The target was a ribosomal protein S18 acetylase RimI-like enzyme from Bacillales.

Target sequence: MIQKIEILSDQWAKRVLDLQLLSYTIEAKLIGFDEIPPLKDTIQTIQQSGETFYSYFVNDMLVGGISYERENQTLHICRMFVHPDYFRRGIASLLINFVSDLEDDAVERTVTTATKNTPAIHLYKRHSFKEIKEIEVAKGVYITKLMKQHLLREGKQNGDSKAK

Starting binder: MFEKIFAVIRGLRHNPFFLRLFLRSFRDMRAEMKAQGVSPAERERQLSRFVEQMRRNLQDVRDLGMDRKPF

Predicted structure:
């Protein structure tokens, strides 16, 4: 089940941080660069991030998480992490869809990730994000910005399709 | 070159991750070229081009909001 995390609770922040570190350690190996910012976080830095956290639970085990921030009409996906033993079960997709539906009035969605993080890029593209820019930020280190324009469905447009 | 380096550092003063990456890349490139016997003049020319390219790239990163949570 997906639940909002009280990130200002030290107990919850610790559980989130433990999973974040486990997941991003694998990402760092994948991209060949081990000093990525999520590996430098502490309980305090995630509590002070200003981000909203939602997590996926199996029973009482926290096995996936997403964080985002909202600026005006834009939703910025900030973090995405899944327990390595729970990969390939659609957890990240469920988290993306949940946040997208919750913030359905955000007309723009963005995310930035390492260009070499091919699984993440494929995940976001399956959710209709498009690559818009790739930038070298250090020698041999590239990041990619992806964006999605969100078209609000008109809830008043009677889906007369109910009657066909 | 020094003026351009300081401009990059000044533009990154609030982004310690990107600042660290820039400084490391500059240092490593200089050391590698020196170890390969690249002349001092050619090292300065190549480093100057790198610094200018990074200045432009990091401006694009800021303009596109890619400097917040880039991973």
């Amino acid at each position: 089940m997906i639940q909002k995390i009280e990130i200002l609770s030290d107990q919850w922040a610790k559980r989130v941080l433990d999973l974040q570190l486990l997941s991003y350690t694998i990402e760092a190996k994948l991209i060949g660069f081990d000093e990525i910012p999520p590996l430098k976080d502490t309980i305090q830095t995630i509590q002070q991030s200003g981000e909203t956290f939602y997590s996926y639970f199996v029973n009482d085990m926290l096995v996936g998480g997403i964080s985002y921030e909202r600026e005006n009409q834009t939703l910025h996906i900030c973090r995405m992490f899944v327990h390595p033993d729970y990969f390939r079960r659609g957890i990240a997709s469920l988290l993306i869809n949940f946040v997208s539906d919750l913030e359905d009035d955000a007309v723009e969605r963005t995310v930035t990730t390492a260009t070499k993080n091919t699984p993440a890029i494929h995940l976001y593209k399956r959710h209709s994000f498009k690559e818009i820019k790739e930038i070298e930020v250090a020698k041999g280190v590239y990041i990619t910005k992806l964006m999605k324009q969100h078209l609000l469905r008109e809830g008043k447009q009677n889906g007369d399709s109910k009657a066909k | 070159m020094f003026e351009k380096i300081f401009a990059v550092i000044r533009g990154l003063r609030h982004n310690p991750f990107f600042l660290r990456l820039f400084l490391r890349s500059f240092r490593d490139m200089r050391a590698e070229m020196k170890a390969q016997g690249v002349s001092p003049a050619e090292r300065e020319r190549q480093l100057s081009r790198f610094v200018e390219q990074m200045r432009r790239n990091l401006q694009d990163v800021r303009d596109l909001g890619m400097d917040r949570k880039p991973f």

All structures and binding outcomes here were computed, and none was measured in an assay.

Following L21Q, the first trial's substitution, the binder was predicted to bind less tightly than the starting design, which remained the incumbent. L21, in binder helix 2, had rested against the target's F33, V137 and A138, whereas glutamine only grazed A138 and V141. A polar amide probably suited this hydrophobic patch poorly.

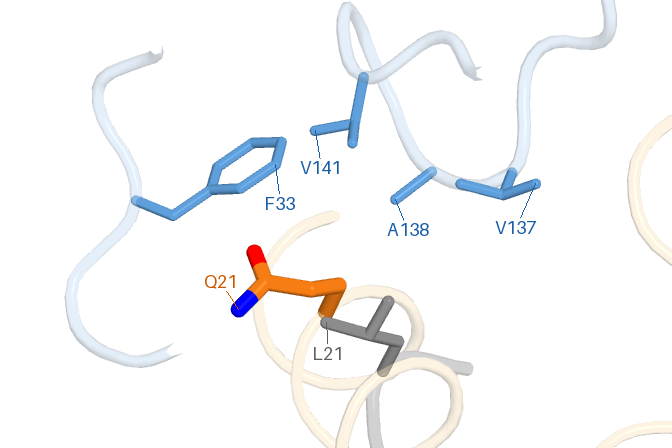
L21Q near target F33, V137, A138 and V141, with the old side chain gray, the new one orange and target residues blue. Dashes in these pictures mark polar contacts in a single prediction; some don't hold up in repeat predictions, and the text doesn't count them.

The predicted affinity of the R24K variant came out about even with the incumbent's, and it was not kept. Lysine, in helix 2, lost arginine's salt bridge to target E35, suggesting that this ion pair contributed little.

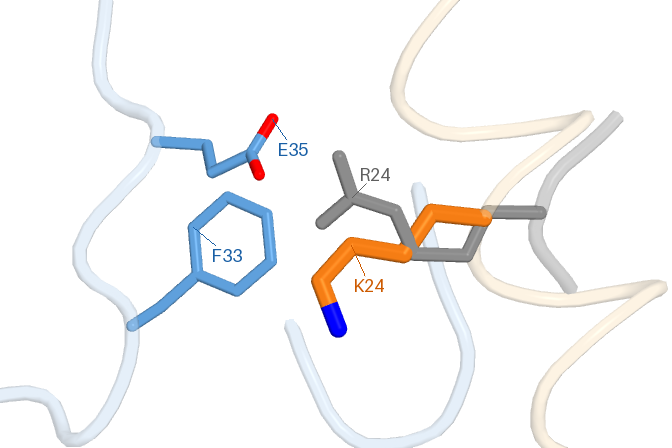
R24K near target F33 and E35.

Predicted affinity for the F17Y variant went up, making it the incumbent. Phenylalanine in helix 2 had touched target F33 and P37. Tyrosine kept P37, exchanged F33 for packing against E35, and hydrogen-bonded to the E35 backbone. The closer engagement of that target loop may explain the gain.

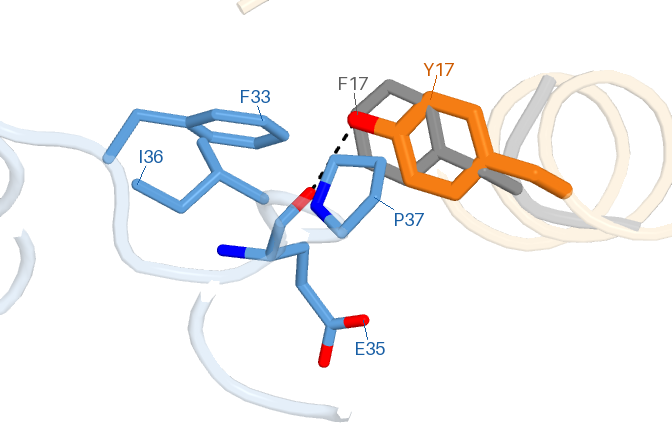
F17Y near target F33, E35, I36 and P37.

In the modelling, L64V seemed strongly unfavorable to binding. Leucine in helix 3 had lain against target K133 and made a backbone hydrogen bond to K145. Valine lost both and touched I143 instead, while binder V61 lost target I135 and binder M66 lost target T112. The shorter, β-branched side chain may have unsettled this whole stretch.

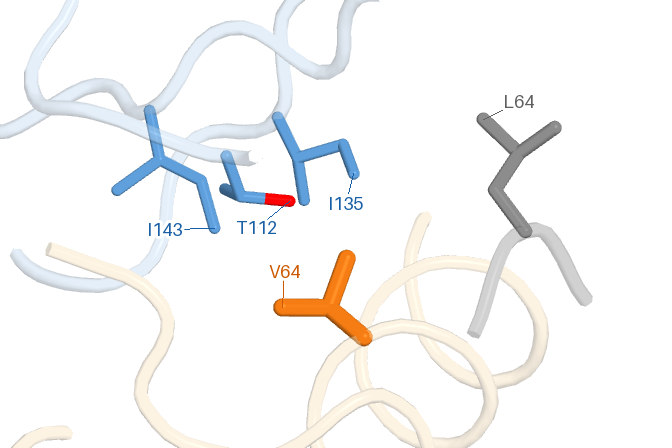
L64V near target T112, I135 and I143, with the old binder laid onto the new pose.

Together, G11K, Y17F and M33L pushed predicted binding downward. Binder positions 11 and 33 made no lasting target contact before or after. Restoring phenylalanine at 17 removed the hydrogen bond and packing with target E35, a likely cause given the earlier F17Y result.

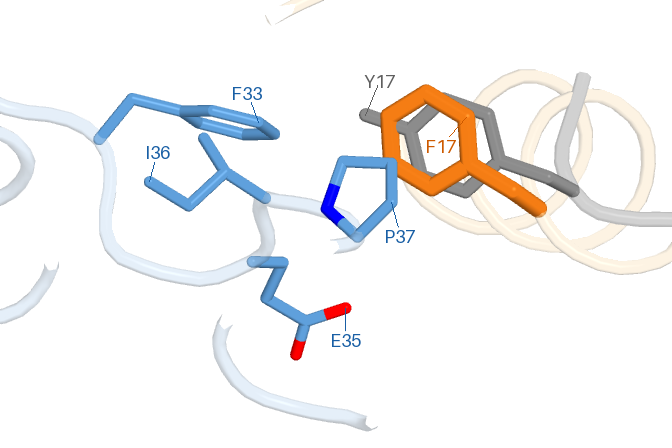
Y17F near target F33, E35, I36 and P37.

Following L64Q, R68A and K69V, the binder was expected to bind far less tightly. Q64 kept the backbone bond to target K145 but lost the packing on K133. In the binder's C-terminal loop, A68 gave up salt bridges to target E69 and E71, and V69 gave up one to E51, along with close contact with C78. Any of these losses could have mattered.

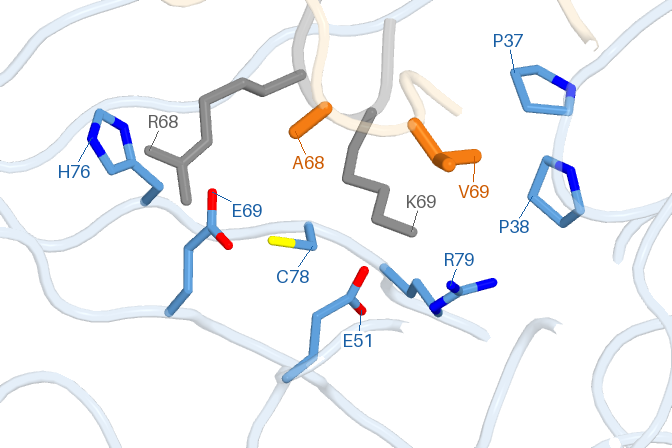
K69V and R68A near target P37, P38, E51, E69, H76, C78 and R79.

The computed affinity of the variant with L64V and P70L came out far behind the incumbent's. L70, in the binder's terminal loop, gained a backbone hydrogen bond with target T113, but V64 again lost leucine's hold on target K133 and K145. Since L64V alone had been so costly, the effect of P70L remained unclear.

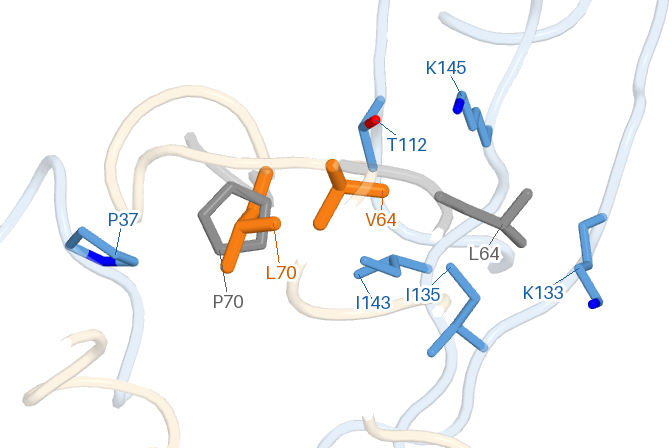
P70L and L64V near target P37, T112, K133, I135, I143 and K145.

Predicted affinity for the variant with V61Q and R68V went down sharply, and no reliable binding arrangement emerged. V61 in helix 3 had covered target I135, and R68 had paired with target E69 and E71. Losing a hydrophobic contact, a complementary charge or both could have been responsible.

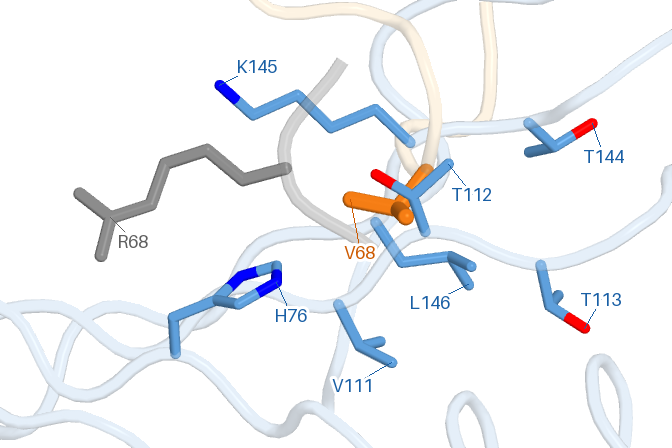
R68V near target H76, V111, T112, T113, T144, K145 and L146, with the variant laid onto the earlier design's pose.

S25D with K69Q seemed favorable to predicted binding, and both entered the incumbent. D25 in helix 2 preserved serine's hydrogen bond to the backbone of target K139, placing a negative charge near that lysine. Q69 stayed against target C78 and lost the salt bridge to E51, but no longer put a positive charge beside target R79. Either electrostatic change might have helped, as might new contacts from binder M54 and L58 to target V137.

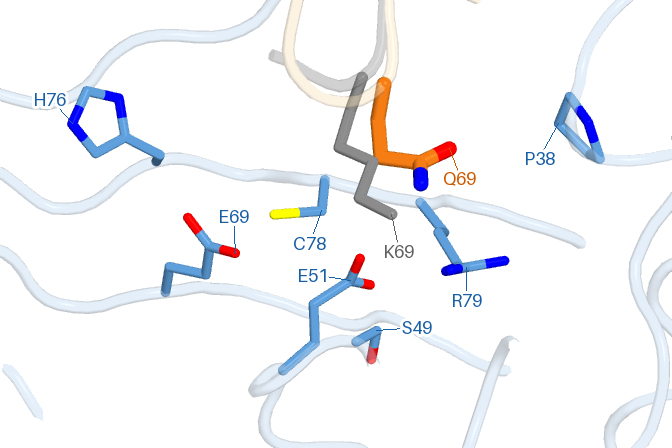
K69Q near target P38, S49, E51, E69, H76, C78 and R79.

D25I, D60Y and M66Y pushed predicted binding far downward, leaving no trustworthy model of the complex. D25 had bonded to target K139, while D60 in helix 3 had only brushed the target. The binder's loop residue M66 had nestled among target T112, I135, I143, T144 and K145. A rigid ring might not fit where flexible methionine did, though this was not tested alone.

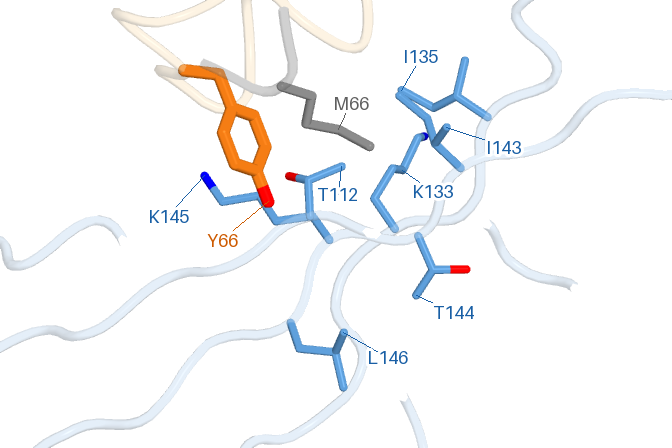
M66Y near target T112, K133, I135, I143, T144, K145 and L146, with the variant laid onto the earlier design's pose.

Following Y17E, L21R and L58T, the binder was predicted to bind much less tightly. E17 lost target P37 and the backbone bond to E35, and brought a negative charge against that glutamate. T58 in helix 3 lost target V137. R21 retained target F33 and A138 and added a salt bridge to E35 and a backbone bond to K139, yet these extra polar contacts did not rescue the combination.

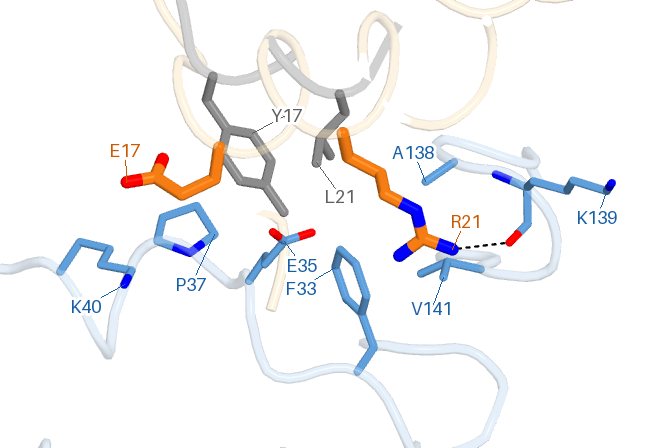
L21R and Y17E near target F33, E35, P37, K40, A138, K139 and V141.

The modelled affinity of the M33L variant came out roughly even, and the incumbent stayed. Neither side chain at this helix 2 position engaged the target.

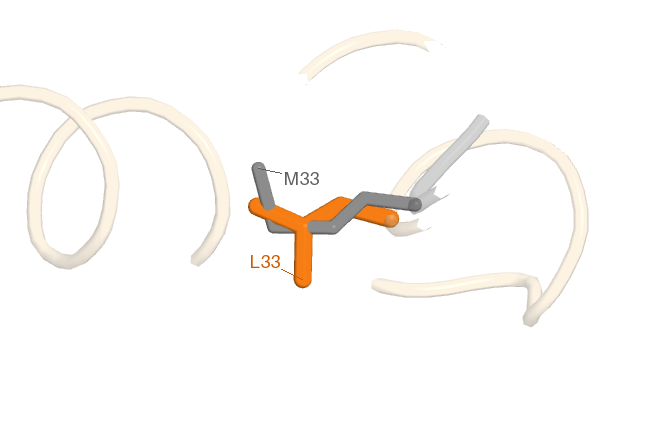
M33L, with no target residue close enough to draw.

Predicted affinity for the variant with G11K and S48A stayed about the same, and it was not adopted. These positions, in binder helices 1 and 3, had no stable target contacts before or after. With M33L also neutral, Y17F looked more firmly responsible for the fifth trial's decline.

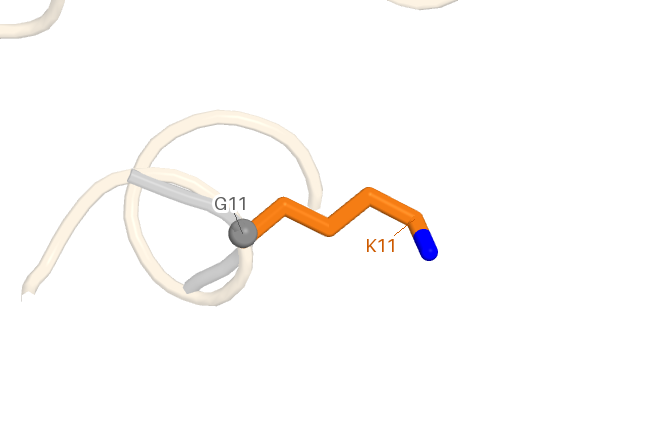
G11K, with no target residue close enough to draw.

R20Y, N57K and P70L together seemed highly unfavorable to computed binding. Y20 in helix 2 gained contacts with target E35 and P37. K57 in helix 3 kept the backbone bond to target E136 but left I135, and L70 traded target P37 for T112 and T113. The binder shifted, and its Y17 and R24 lost E35, so the new contacts apparently came at the expense of established ones.

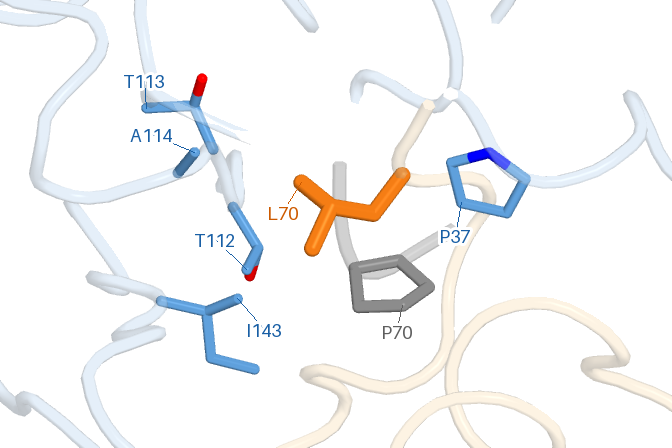
P70L near target P37, T112, T113, A114 and I143.

D60E and F71D pushed predicted binding steeply downward. E60 gained a salt bridge to target K133 and packing on I135. However, the binder's terminal F71 had filled a hydrophobic pocket of target I31, F33, I36, P37, A114, V141 and I143. Aspartate held none of these contacts and the binder moved, making the emptied pocket the likelier cause.

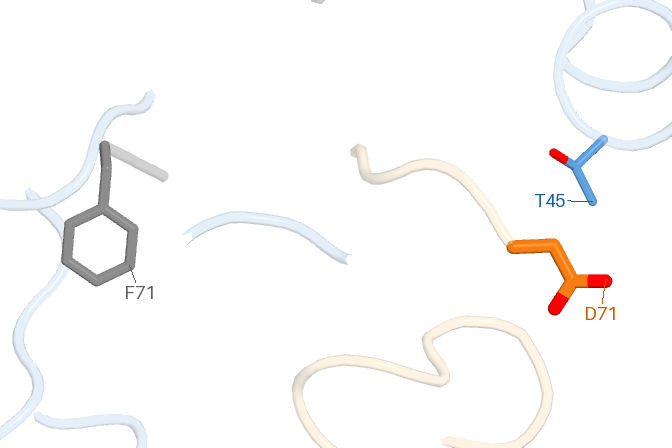
F71D with target T45, the old binder laid onto the new pose.

Following L21H, R24D and D25E, the binder was expected to bind far more weakly. H21 still touched target F33 and A138, and E25 swapped the backbone bond to target K139 for a salt bridge. D24 lost the pairing with target E35. Because R24K had lost it harmlessly, other explanations seemed likelier, such as repulsion from the new acid or poorer hydrophobic packing, with binder M54 and L58 also leaving target V137.

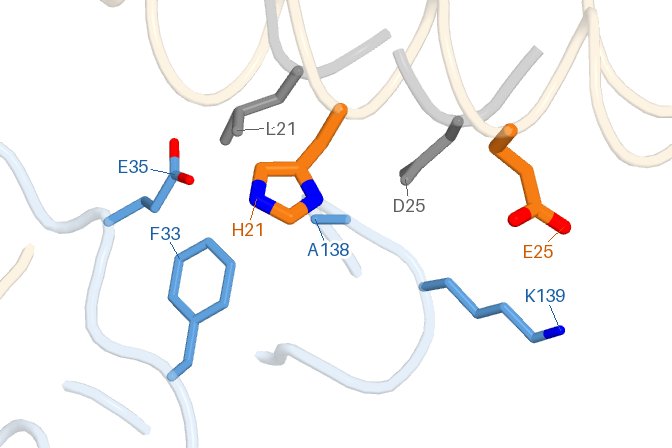
L21H and D25E near target F33, E35, A138 and K139.

The predicted affinity of the variant with N15A, E44R and S48A came out ahead, and it became the incumbent. None of these positions, in helices 2 and 3, contacted the target steadily, so direct contacts did not explain the gain. Elsewhere, binder R13 gained a salt bridge to target E69, and binder Y17 reached target I36. Alanine's preference for helices or the more positive net charge may have contributed indirectly.

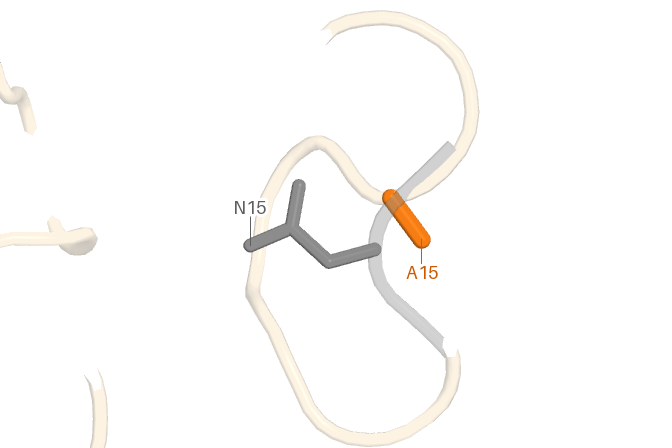
N15A, with no target residue close enough to draw.

Predicted affinity for the Y17I variant stayed about level, leaving tyrosine in place. Isoleucine lost the hydrogen bond and the contact with target I36 but still lay against E35 and P37. Covering both residues, which phenylalanine had not done, may have mattered more than the hydrogen bond.

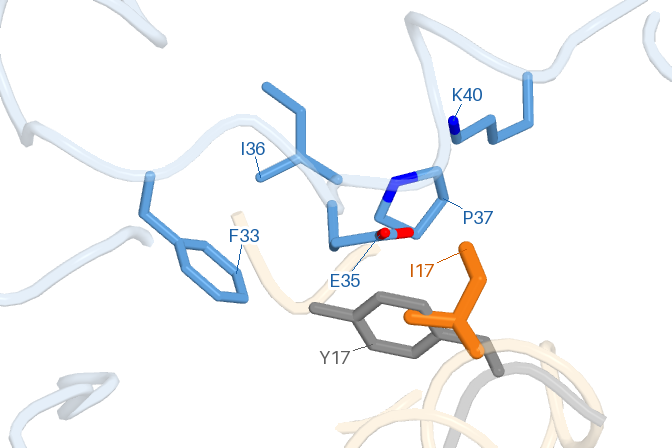
Y17I near target F33, E35, I36, P37 and K40.

Y17R with V61T seemed very unfavorable to modelled binding. R17 kept only target P37, losing I36 and, despite the opposite charge, E35. T61 still touched target I135 but offered it a more polar surface. The two effects could not be separated.

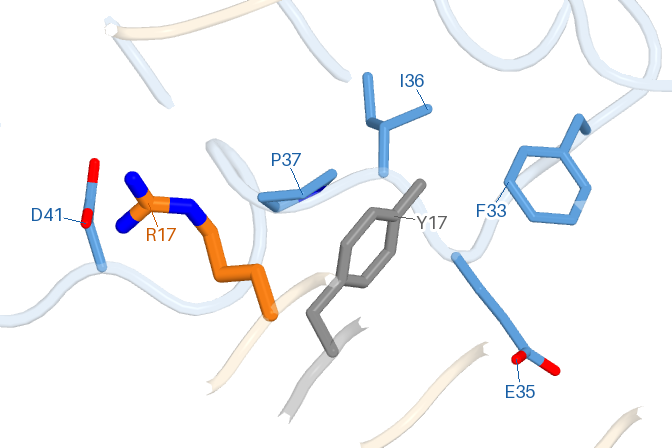
Y17R near target F33, E35, I36, P37 and D41.

The best design carried N15A, F17Y, S25D, E44R, S48A and K69Q. It had a confidently modelled interface and was predicted to bind far better than the starting binder.

Final binder: MFEKIFAVIRGLRHAPYFLRLFLRDFRDMRAEMKAQGVSPAERRRQLARFVEQMRRNLQDVRDLGMDRQPF

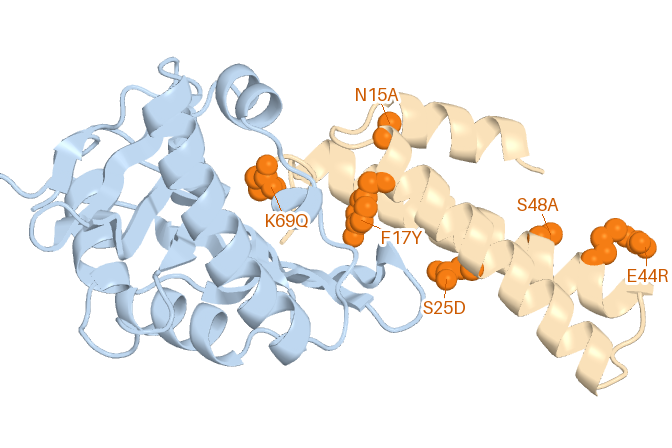
The final complex, with the target pale blue, the binder pale orange and side chains that differ from the start as orange spheres.

Overall, the predictions favored a binder built on hydrophobic packing. Single substitutions supported leucine at binder position 21 against target F33 and A138, leucine at 64 against target K133, and tyrosine or isoleucine at 17 across target E35 and P37. Combined substitutions pointed, less certainly, to keeping binder F71 in its hydrophobic pocket, V61 and M66 against the target strands around I135, and R68 beside target E69 and E71. They also favored aspartate at 25 near target K139 together with neutral glutamine at 69 near target R79.

The changes to avoid were glutamine at binder position 21, valine at 64 and, probably, charged residues at 17 or 71. Added salt bridges or hydrogen bonds did not compensate in variants that lost established packing.